Substitutions in a minibinder against a Runella LytTR protein

The target, a LytTR family DNA-binding domain-containing protein from Runella sp., is modelled with this sequence: MIKKESANSDFIFVKEGYDWVRVSIEDLLYIESDGNYLTFKEKSRKILTRMTMTEALEMLPQKHFFRIHKSYLVNLKHIQKIEKHQVSVLGNELVPISANARDEFMEALRQTWNVK

The starting binder has 63 residues: SLLRKEDGVYVFEYDGRERRKRDSDSLKRFLDIMSEEDPAAAKLFAALFRALKKLEAEEAAAQ

The predicted pose of the binder on its target:
């Protein structure tokens, strides 16, 4: 039985239309959900795939990704600024923080990154 | 203008800072969600949504 490991992959594959598309974990900034689809936002491109947020969390290194909003999963390594209602990621792009996720999000940052 | 497009990227001001979203679908989603998460700025988000629709219509007409 093949065991799925989420913590050590440099990349994953997702299906966009008829294609299997390689997503580099290092280049992945955040994931946005709308309906039955996720958009994977890499540094230079986006990939649209039919997938649930639960499935995405199972594929990704859990240590570096956080469910910052019911509709957003953010790569903690790419956060540039943390504000009241949003974070900015590379390229000054905004990702919302839900009010109910904020305290857990700040705690995750303190444990991962020298944030006081 | 309230919303402009520079080198393919949407640019607007929110909360005293210049902000960016790289495509129209992402901006529409962001504005919709932020109307709930920051209701004090809901009028701005509605105005930005209308500005985006106007830009899209202008781009379509220029084809």

The site lies mostly on the target's strands and neighbouring loops. It combines nonpolar Leu94 and Pro96 with His69, His85 and charged residues such as Glu32, Lys41, Glu83 and Glu93. All structures and binding outcomes here are computed, and none has been measured in an experiment. Each variant is compared with the parent sequence, the best design up to that point, and every substitution is in the binder.

1. What happens when p.Arg19Tyr and p.Lys21Arg are made together in the binder's third strand? The variant comes out far behind in the prediction. In the parent, Arg19 forms a salt bridge with target Glu83 and rests on Leu94, while Lys21 pairs with target Glu93 and hydrogen-bonds to Tyr30 and the Leu94 backbone. The variant cannot be placed reliably on the target, and either substitution could be responsible.

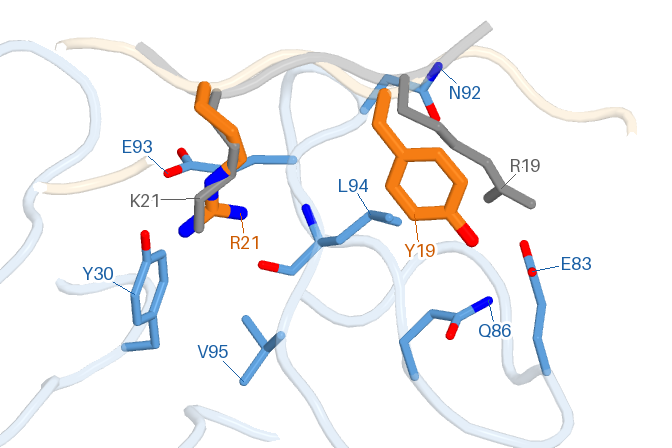
p.Arg19Tyr and p.Lys21Arg are overlaid on the parent pose near target Tyr30, Glu83, Glu93 and Leu94, with old side chains gray, new ones orange and target residues blue. Throughout, dashed lines are the polar contacts of just the one model drawn; the description keeps to bonds found in a majority of the models.

2. How does p.Lys21Arg fare alone? It is predicted to bind much worse, again with no dependable pose. Arginine keeps the positive charge but ends in a larger, flat group, which may not fit the lysine's place among target Tyr30, Glu93 and Leu94 while the rest of the binder stays as it is.

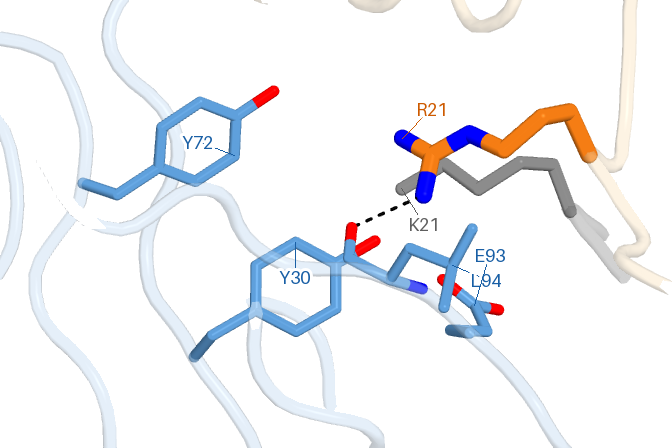
p.Lys21Arg is shown with target Tyr30, Tyr72, Glu93 and Leu94.

3. What about p.Lys21Tyr with p.Asp15Tyr, in the loop before the third strand? This is a far poorer predicted binder. Removing Asp15 takes a negative charge away from target Glu83, but removing Lys21 gives up the salt bridge with target Glu93. The placement is too uncertain to show what either tyrosine does.

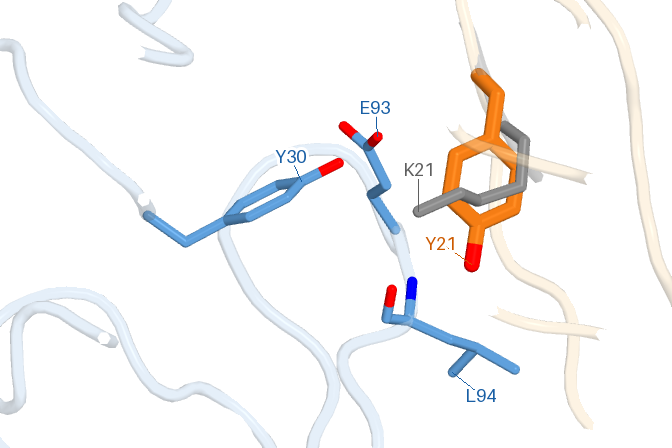
p.Lys21Tyr is overlaid on the parent pose beside target Tyr30, Glu93 and Leu94.

4. Does pairing p.Lys21Arg with p.Arg29Lys, in the first helix, change the picture? The prediction puts this variant far behind the parent. Arg29 lies against target Glu32 and Asp34 and hydrogen-bonds to Ser71 and the Ser33 backbone, a spread that lysine would struggle to cover. No convincing pose emerges, but that also holds for Arg21 alone, so the cost of Lys29 is unknown.

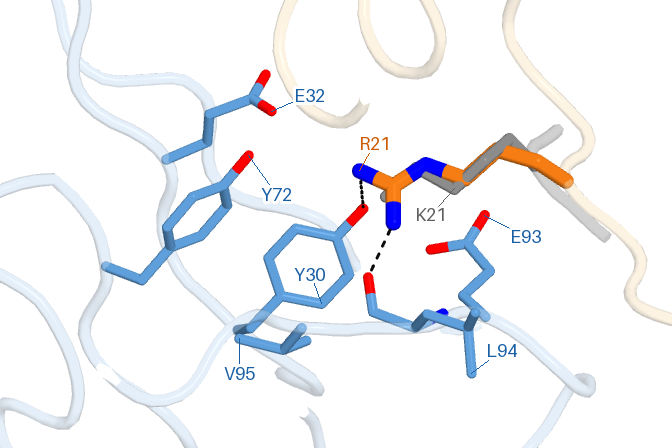
p.Lys21Arg is shown with target Tyr30, Glu32, Glu93 and Leu94.

5. And p.Arg19Tyr by itself? It is predicted to bind far worse, with no settled position on the target. Tyrosine cannot replace the salt bridge to target Glu83, which this parent may depend on. The starting sequence remains the parent.

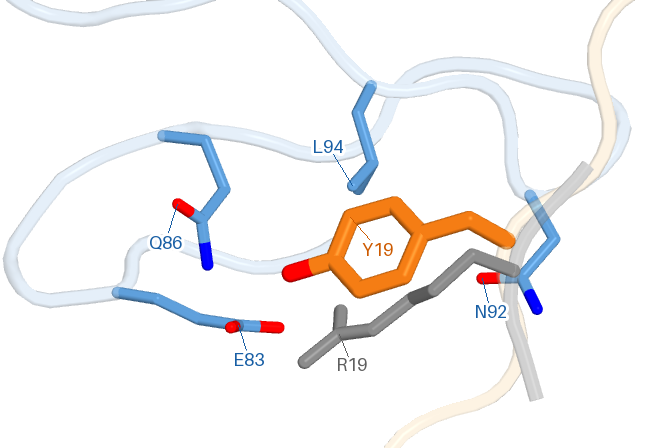
p.Arg19Tyr is overlaid on the parent pose near target Glu83, Gln86, Asn92 and Leu94.

6. What if p.Lys21Arg is combined with p.Ile33Ala, in the first helix? The variant comes out far ahead in the prediction and becomes the parent sequence. Ile33 touches target His69, Tyr72 and Pro96, whereas the smaller alanine touches only Pro96. Arg21 keeps the hydrogen bonds to target Tyr30 and the Leu94 backbone but pairs with Glu32 instead of Glu93, despite nearby Lys41. Binder Glu36 also gains a salt bridge with target Lys70. Only Ala33 separates this variant from the second, so less bulk there plausibly lets the binder settle in a way that accommodates Arg21. Alanine's effect without Arg21 is untested.

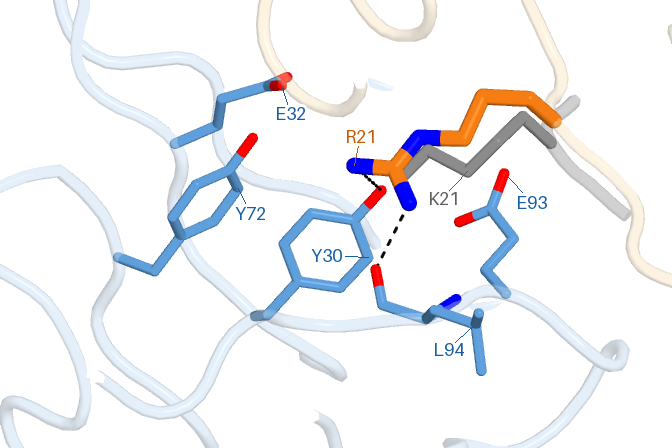
p.Lys21Arg is shown among target Tyr30, Glu32, Tyr72, Glu93 and Leu94.

7. How do p.Arg19Lys and the first-helix substitution p.Phe30Tyr affect this parent? Together they make a poorer predicted binder. Lys19 keeps arginine's contacts with target Glu83 and Leu94. The binder's new Tyr30 still covers target Leu94 and Pro96 and adds a hydrogen bond to Gln86, but binder Tyr14 loses its own bond to that glutamine. Arg21 also loses target Glu32. The new bond may thus be only a trade, though the two substitutions cannot be judged separately.

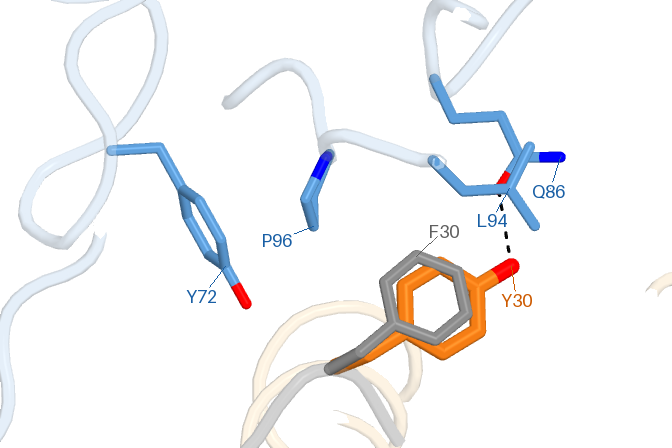
p.Phe30Tyr is shown with target Tyr72, Gln86, Leu94 and Pro96.

8. What follows from p.Arg17Tyr and p.Arg21His, both in the third strand? The variant is predicted to bind much worse, and its pose shifts. Tyr17 exchanges a salt bridge with target Glu83 for a hydrogen bond and spreads over Ser88, Asn92 and Leu94. His21, shorter than arginine and mostly uncharged, only grazes target Glu32 and Lys46. Binder Arg19 loses its salt bridge as well, so the added packing probably fails to repay the lost polar contacts.

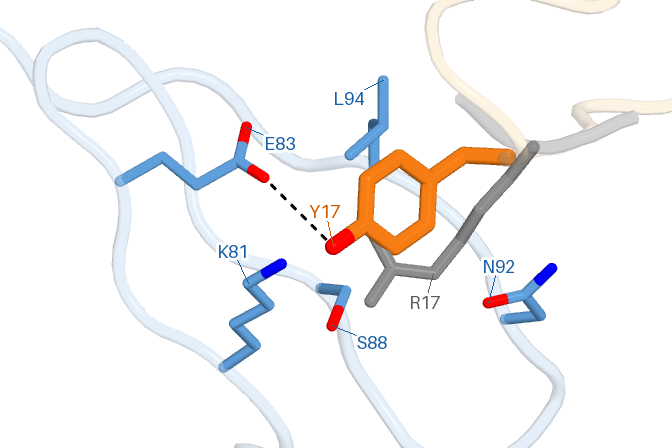
p.Arg17Tyr is shown near target Lys81, Glu83, Ser88, Asn92 and Leu94, with the parent overlaid on the variant's pose.

9. What does p.Glu37Ala do in the first helix? It comes out behind in the prediction. Glu37 lies against target His69 and Ser98 and hydrogen-bonds to His69 and the Ala99 backbone. Alanine retains only the bond from its own backbone to target His85, suggesting that the glutamate's reach and polar tip help hold the helix in place.

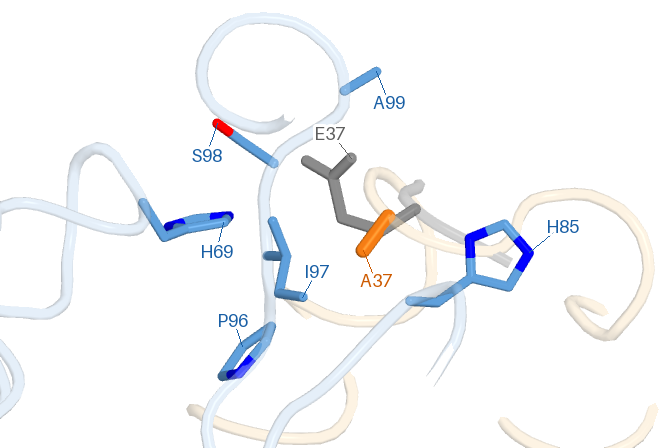
p.Glu37Ala is shown with target His69, His85, Ser98 and Ala99.

10. How does p.Glu37Tyr fare alongside p.Tyr14His, in the second strand? The pair is predicted to bind far worse, and no trustworthy pose is found. A rigid ring may be unable to copy Glu37's bonds to target His69 and Ala99, while histidine offers less nonpolar surface where Tyr14 meets target Gln86 and Leu94. Either or both could matter.

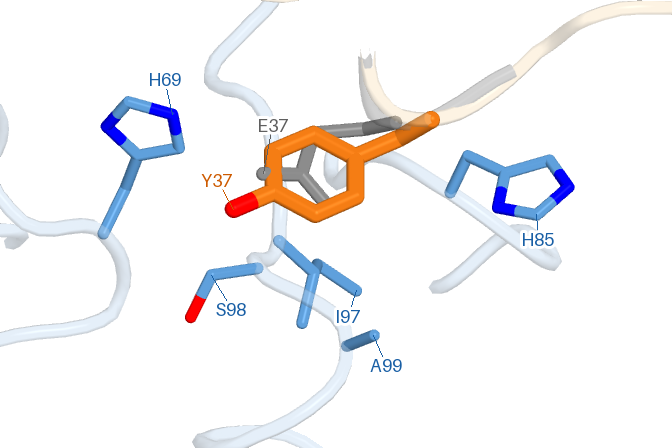
p.Glu37Tyr is shown with target His69, His85, Ser98 and Ala99.

11. What is the effect of p.Tyr14Phe alone? It yields a better predicted binder, which becomes the parent sequence. Without the hydroxyl, the ring loses its hydrogen bond and packing with target Gln86 but stays on Leu94. The contacts do not explain the gain, although a wholly nonpolar ring may be easier to bury beside leucine.

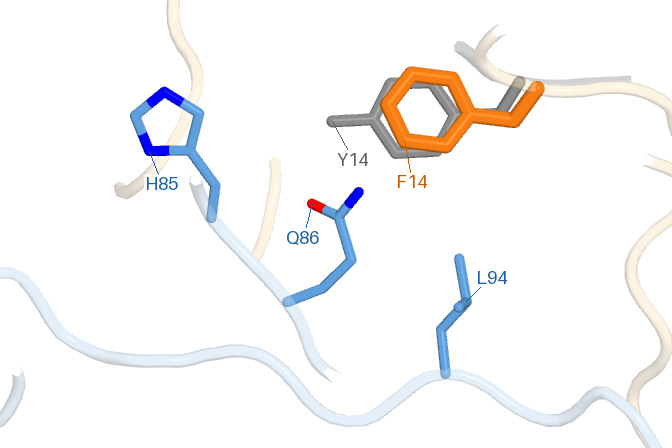
p.Tyr14Phe is shown with target His85, Gln86 and Leu94.

12. What comes of p.Asp38Glu, in the loop after the first helix? The variant falls far behind in the prediction. Both side chains are acidic and both lie against target His85. Small rearrangements appear around binder residues 21 to 23, but the contacts give no clear reason for so large a loss from one extra methylene group.

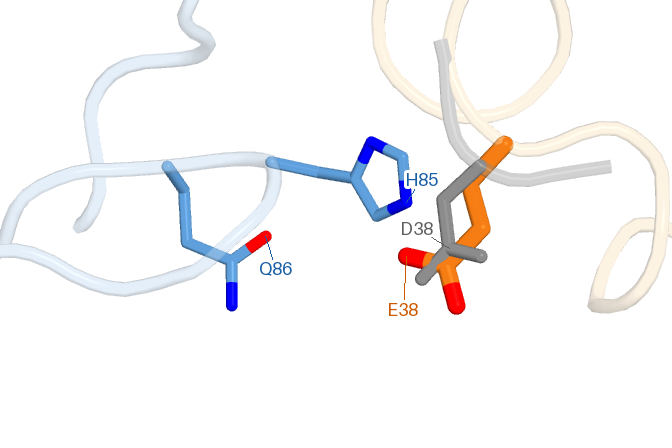
p.Asp38Glu is shown beside target His85 and Gln86.

13. How does p.Phe30Tyr behave when joined by p.Arg17Val? This variant is predicted to bind much worse. Val17 removes a positive charge near target Lys81 but makes no lasting contact. Binder Tyr30 again bonds to target Gln86, while Phe14 leaves target Leu94 and Arg20 loses its backbone pairing with target Asn92. The strands seem to sit less snugly, though neither substitution is isolated.

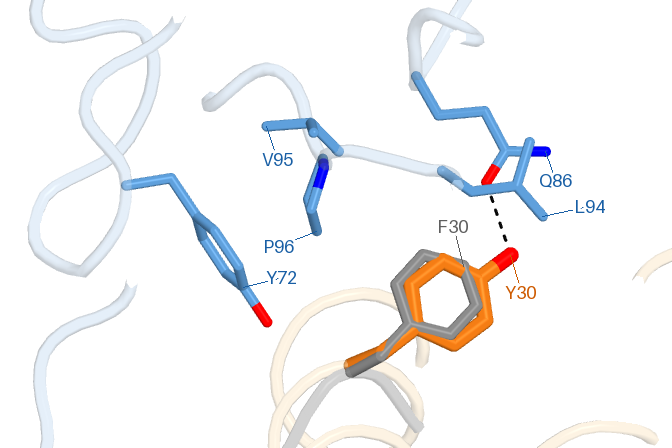
p.Phe30Tyr is shown among target Tyr72, Gln86, Leu94, Val95 and Pro96.

14. What about p.Phe30His with p.Glu18Asp, in the third strand? The result is a far poorer predicted binder whose position is unresolved. Glu18 only brushes target Asn92, whereas Phe30 covers target Leu94 and Pro96. A polar ring on that nonpolar patch is the likelier cause, but Asp18 could contribute.

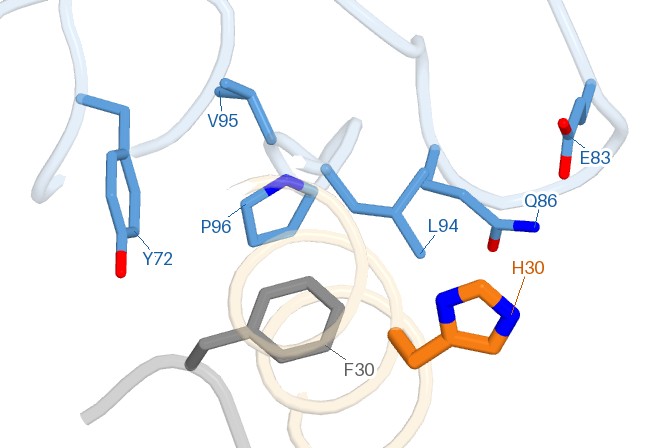
p.Phe30His is overlaid on the parent pose near target Gln86, Leu94, Val95 and Pro96.

15. And p.Phe30Ala on its own? The prediction places it far behind, without a reliable pose. A methyl group cannot cover target Leu94 and Pro96 as the phenyl ring does. This single substitution is the clearest evidence that position 30 supplies important hydrophobic packing.

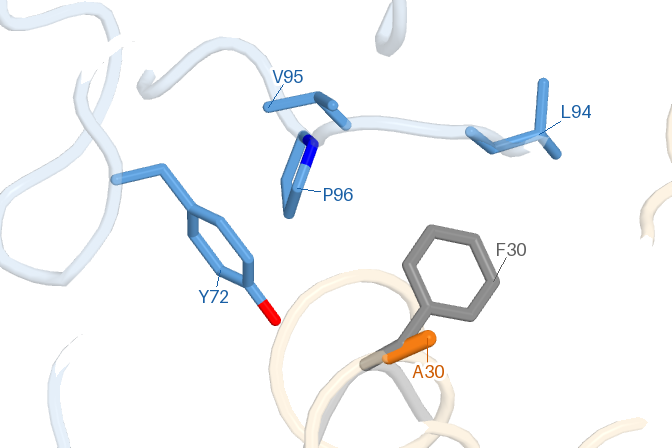
p.Phe30Ala is overlaid on the parent pose beside target Tyr72, Leu94, Val95 and Pro96.

16. How does p.Arg19Tyr fare in the present parent? It is predicted to bind better and is carried forward. Tyr19 gives up the salt bridge with target Glu83 and lies on Asn92 and Leu94. Binder Phe12 now reaches target Leu94, Phe14 moves from that leucine to Gln86, and Phe30 adds target Val95. The same substitution came out far behind in the starting sequence, so the aromatic cluster probably pays off only with support from one or more of Phe14, Arg21 and Ala33.

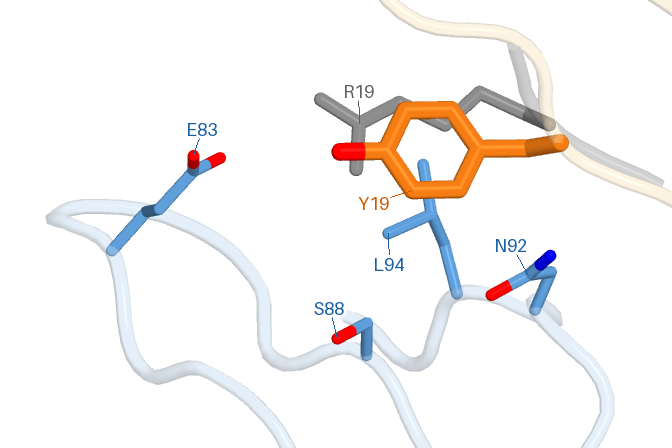
p.Arg19Tyr is shown with target Glu83, Ser88, Asn92 and Leu94.

17. What does p.Ser26Glu do in the first helix? It makes a much poorer predicted binder. The small, neutral serine hydrogen-bonds to both target Glu32 and Lys41. Glutamate gains salt bridges with target Lys41 and Lys46 but brings its charge close to Glu32, and binder Arg21 switches from Glu32 to Glu93. Binder Arg22 also loses its bonds to the target backbone. Repulsion and crowding plausibly outweigh the new ion pairs.

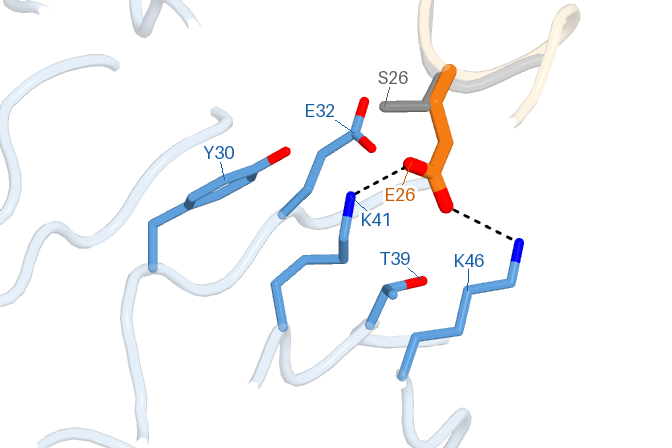
p.Ser26Glu is shown among target Tyr30, Glu32, Lys41 and Lys46.

18. What happens with p.Val11Ile in the second strand and p.Arg22Asn in the loop after the third? The variant is predicted to bind far worse and has no well-defined pose. Val11 makes no persistent target contact, but Arg22 lies along target Lys41, pairs with Glu93 and bonds to the backbones of Glu42 and Arg45. Short, neutral asparagine is unlikely to span these, though Ile11 might also disturb the binder's fold.

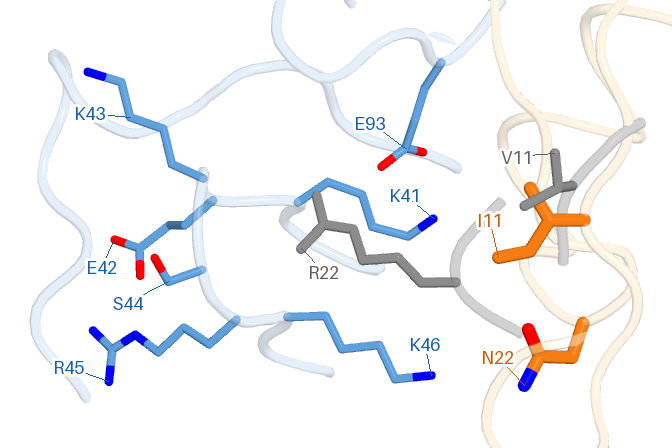
p.Arg22Asn and p.Val11Ile are overlaid on the parent pose, with target Lys41, Glu42, Arg45 and Glu93.

19. How do p.Arg29Lys and p.Met34Thr fare together in the first helix? They come out far behind in the prediction, with the binder's placement uncertain. Arg29 bridges target Glu32 and Asp34, and Met34 stretches across target His85, Gln86 and Pro96. Lysine may bridge less well, and threonine is shorter and less suited to a helix, but their shares of the loss are unknown.

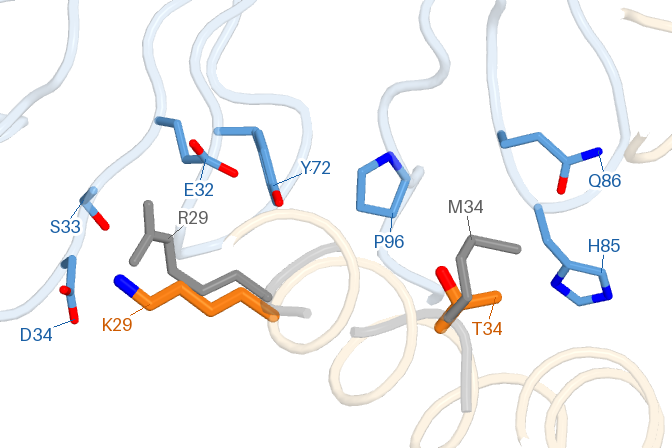
p.Arg29Lys and p.Met34Thr are overlaid on the parent pose near target Glu32, Asp34, His85, Gln86 and Pro96.

The best design overall is variant 16, carrying p.Tyr14Phe, p.Arg19Tyr, p.Lys21Arg and p.Ile33Ala. It has a confidently modelled interface and is predicted to bind far better than the starting binder.

Its sequence is: SLLRKEDGVYVFEFDGREYRRRDSDSLKRFLDAMSEEDPAAAKLFAALFRALKKLEAEEAAAQ

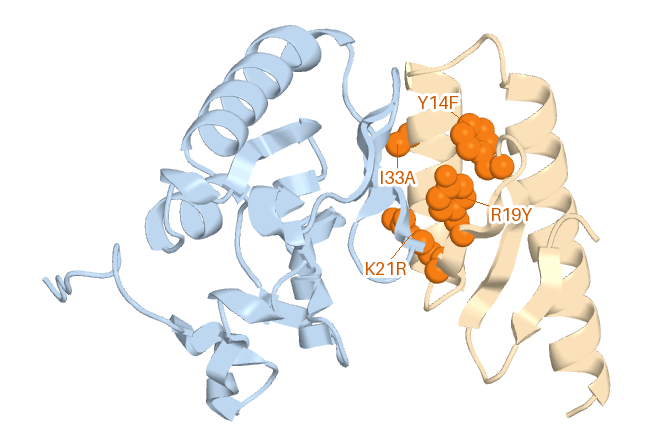
The final complex shows the target in pale blue, the binder in pale orange and the side chains that differ from the start as orange spheres.

For this target, the predictions favor aromatic cover over the strand bearing Leu94, Val95 and Pro96. Binder Phe30 is central, with Phe12, Phe14, Tyr19 and Met34 around it and a small alanine at position 33. Tyr19 and Arg21 are favored only in a suitable background, since each comes out far behind when placed alone in the starting sequence.

Around that patch, the predictions favor polar side chains matched in length and charge. Binder Arg21 and Arg29 meet target Glu32, Arg22 reaches target Glu93, and a small, neutral Ser26 sits between target Glu32 and Lys41. Glu37 reaches target His69 and Ala99, and the shorter Asp38 lies against target His85. The evidence for Arg22, Arg29 and Met34 comes only from contacts and paired substitutions.

The predictions argue against alanine at positions 30 and 37, against glutamate at 26 and 38 and, less certainly, against polar rings at 30. An added hydrogen bond or salt bridge is no guarantee of better predicted binding when it displaces the contacts around it.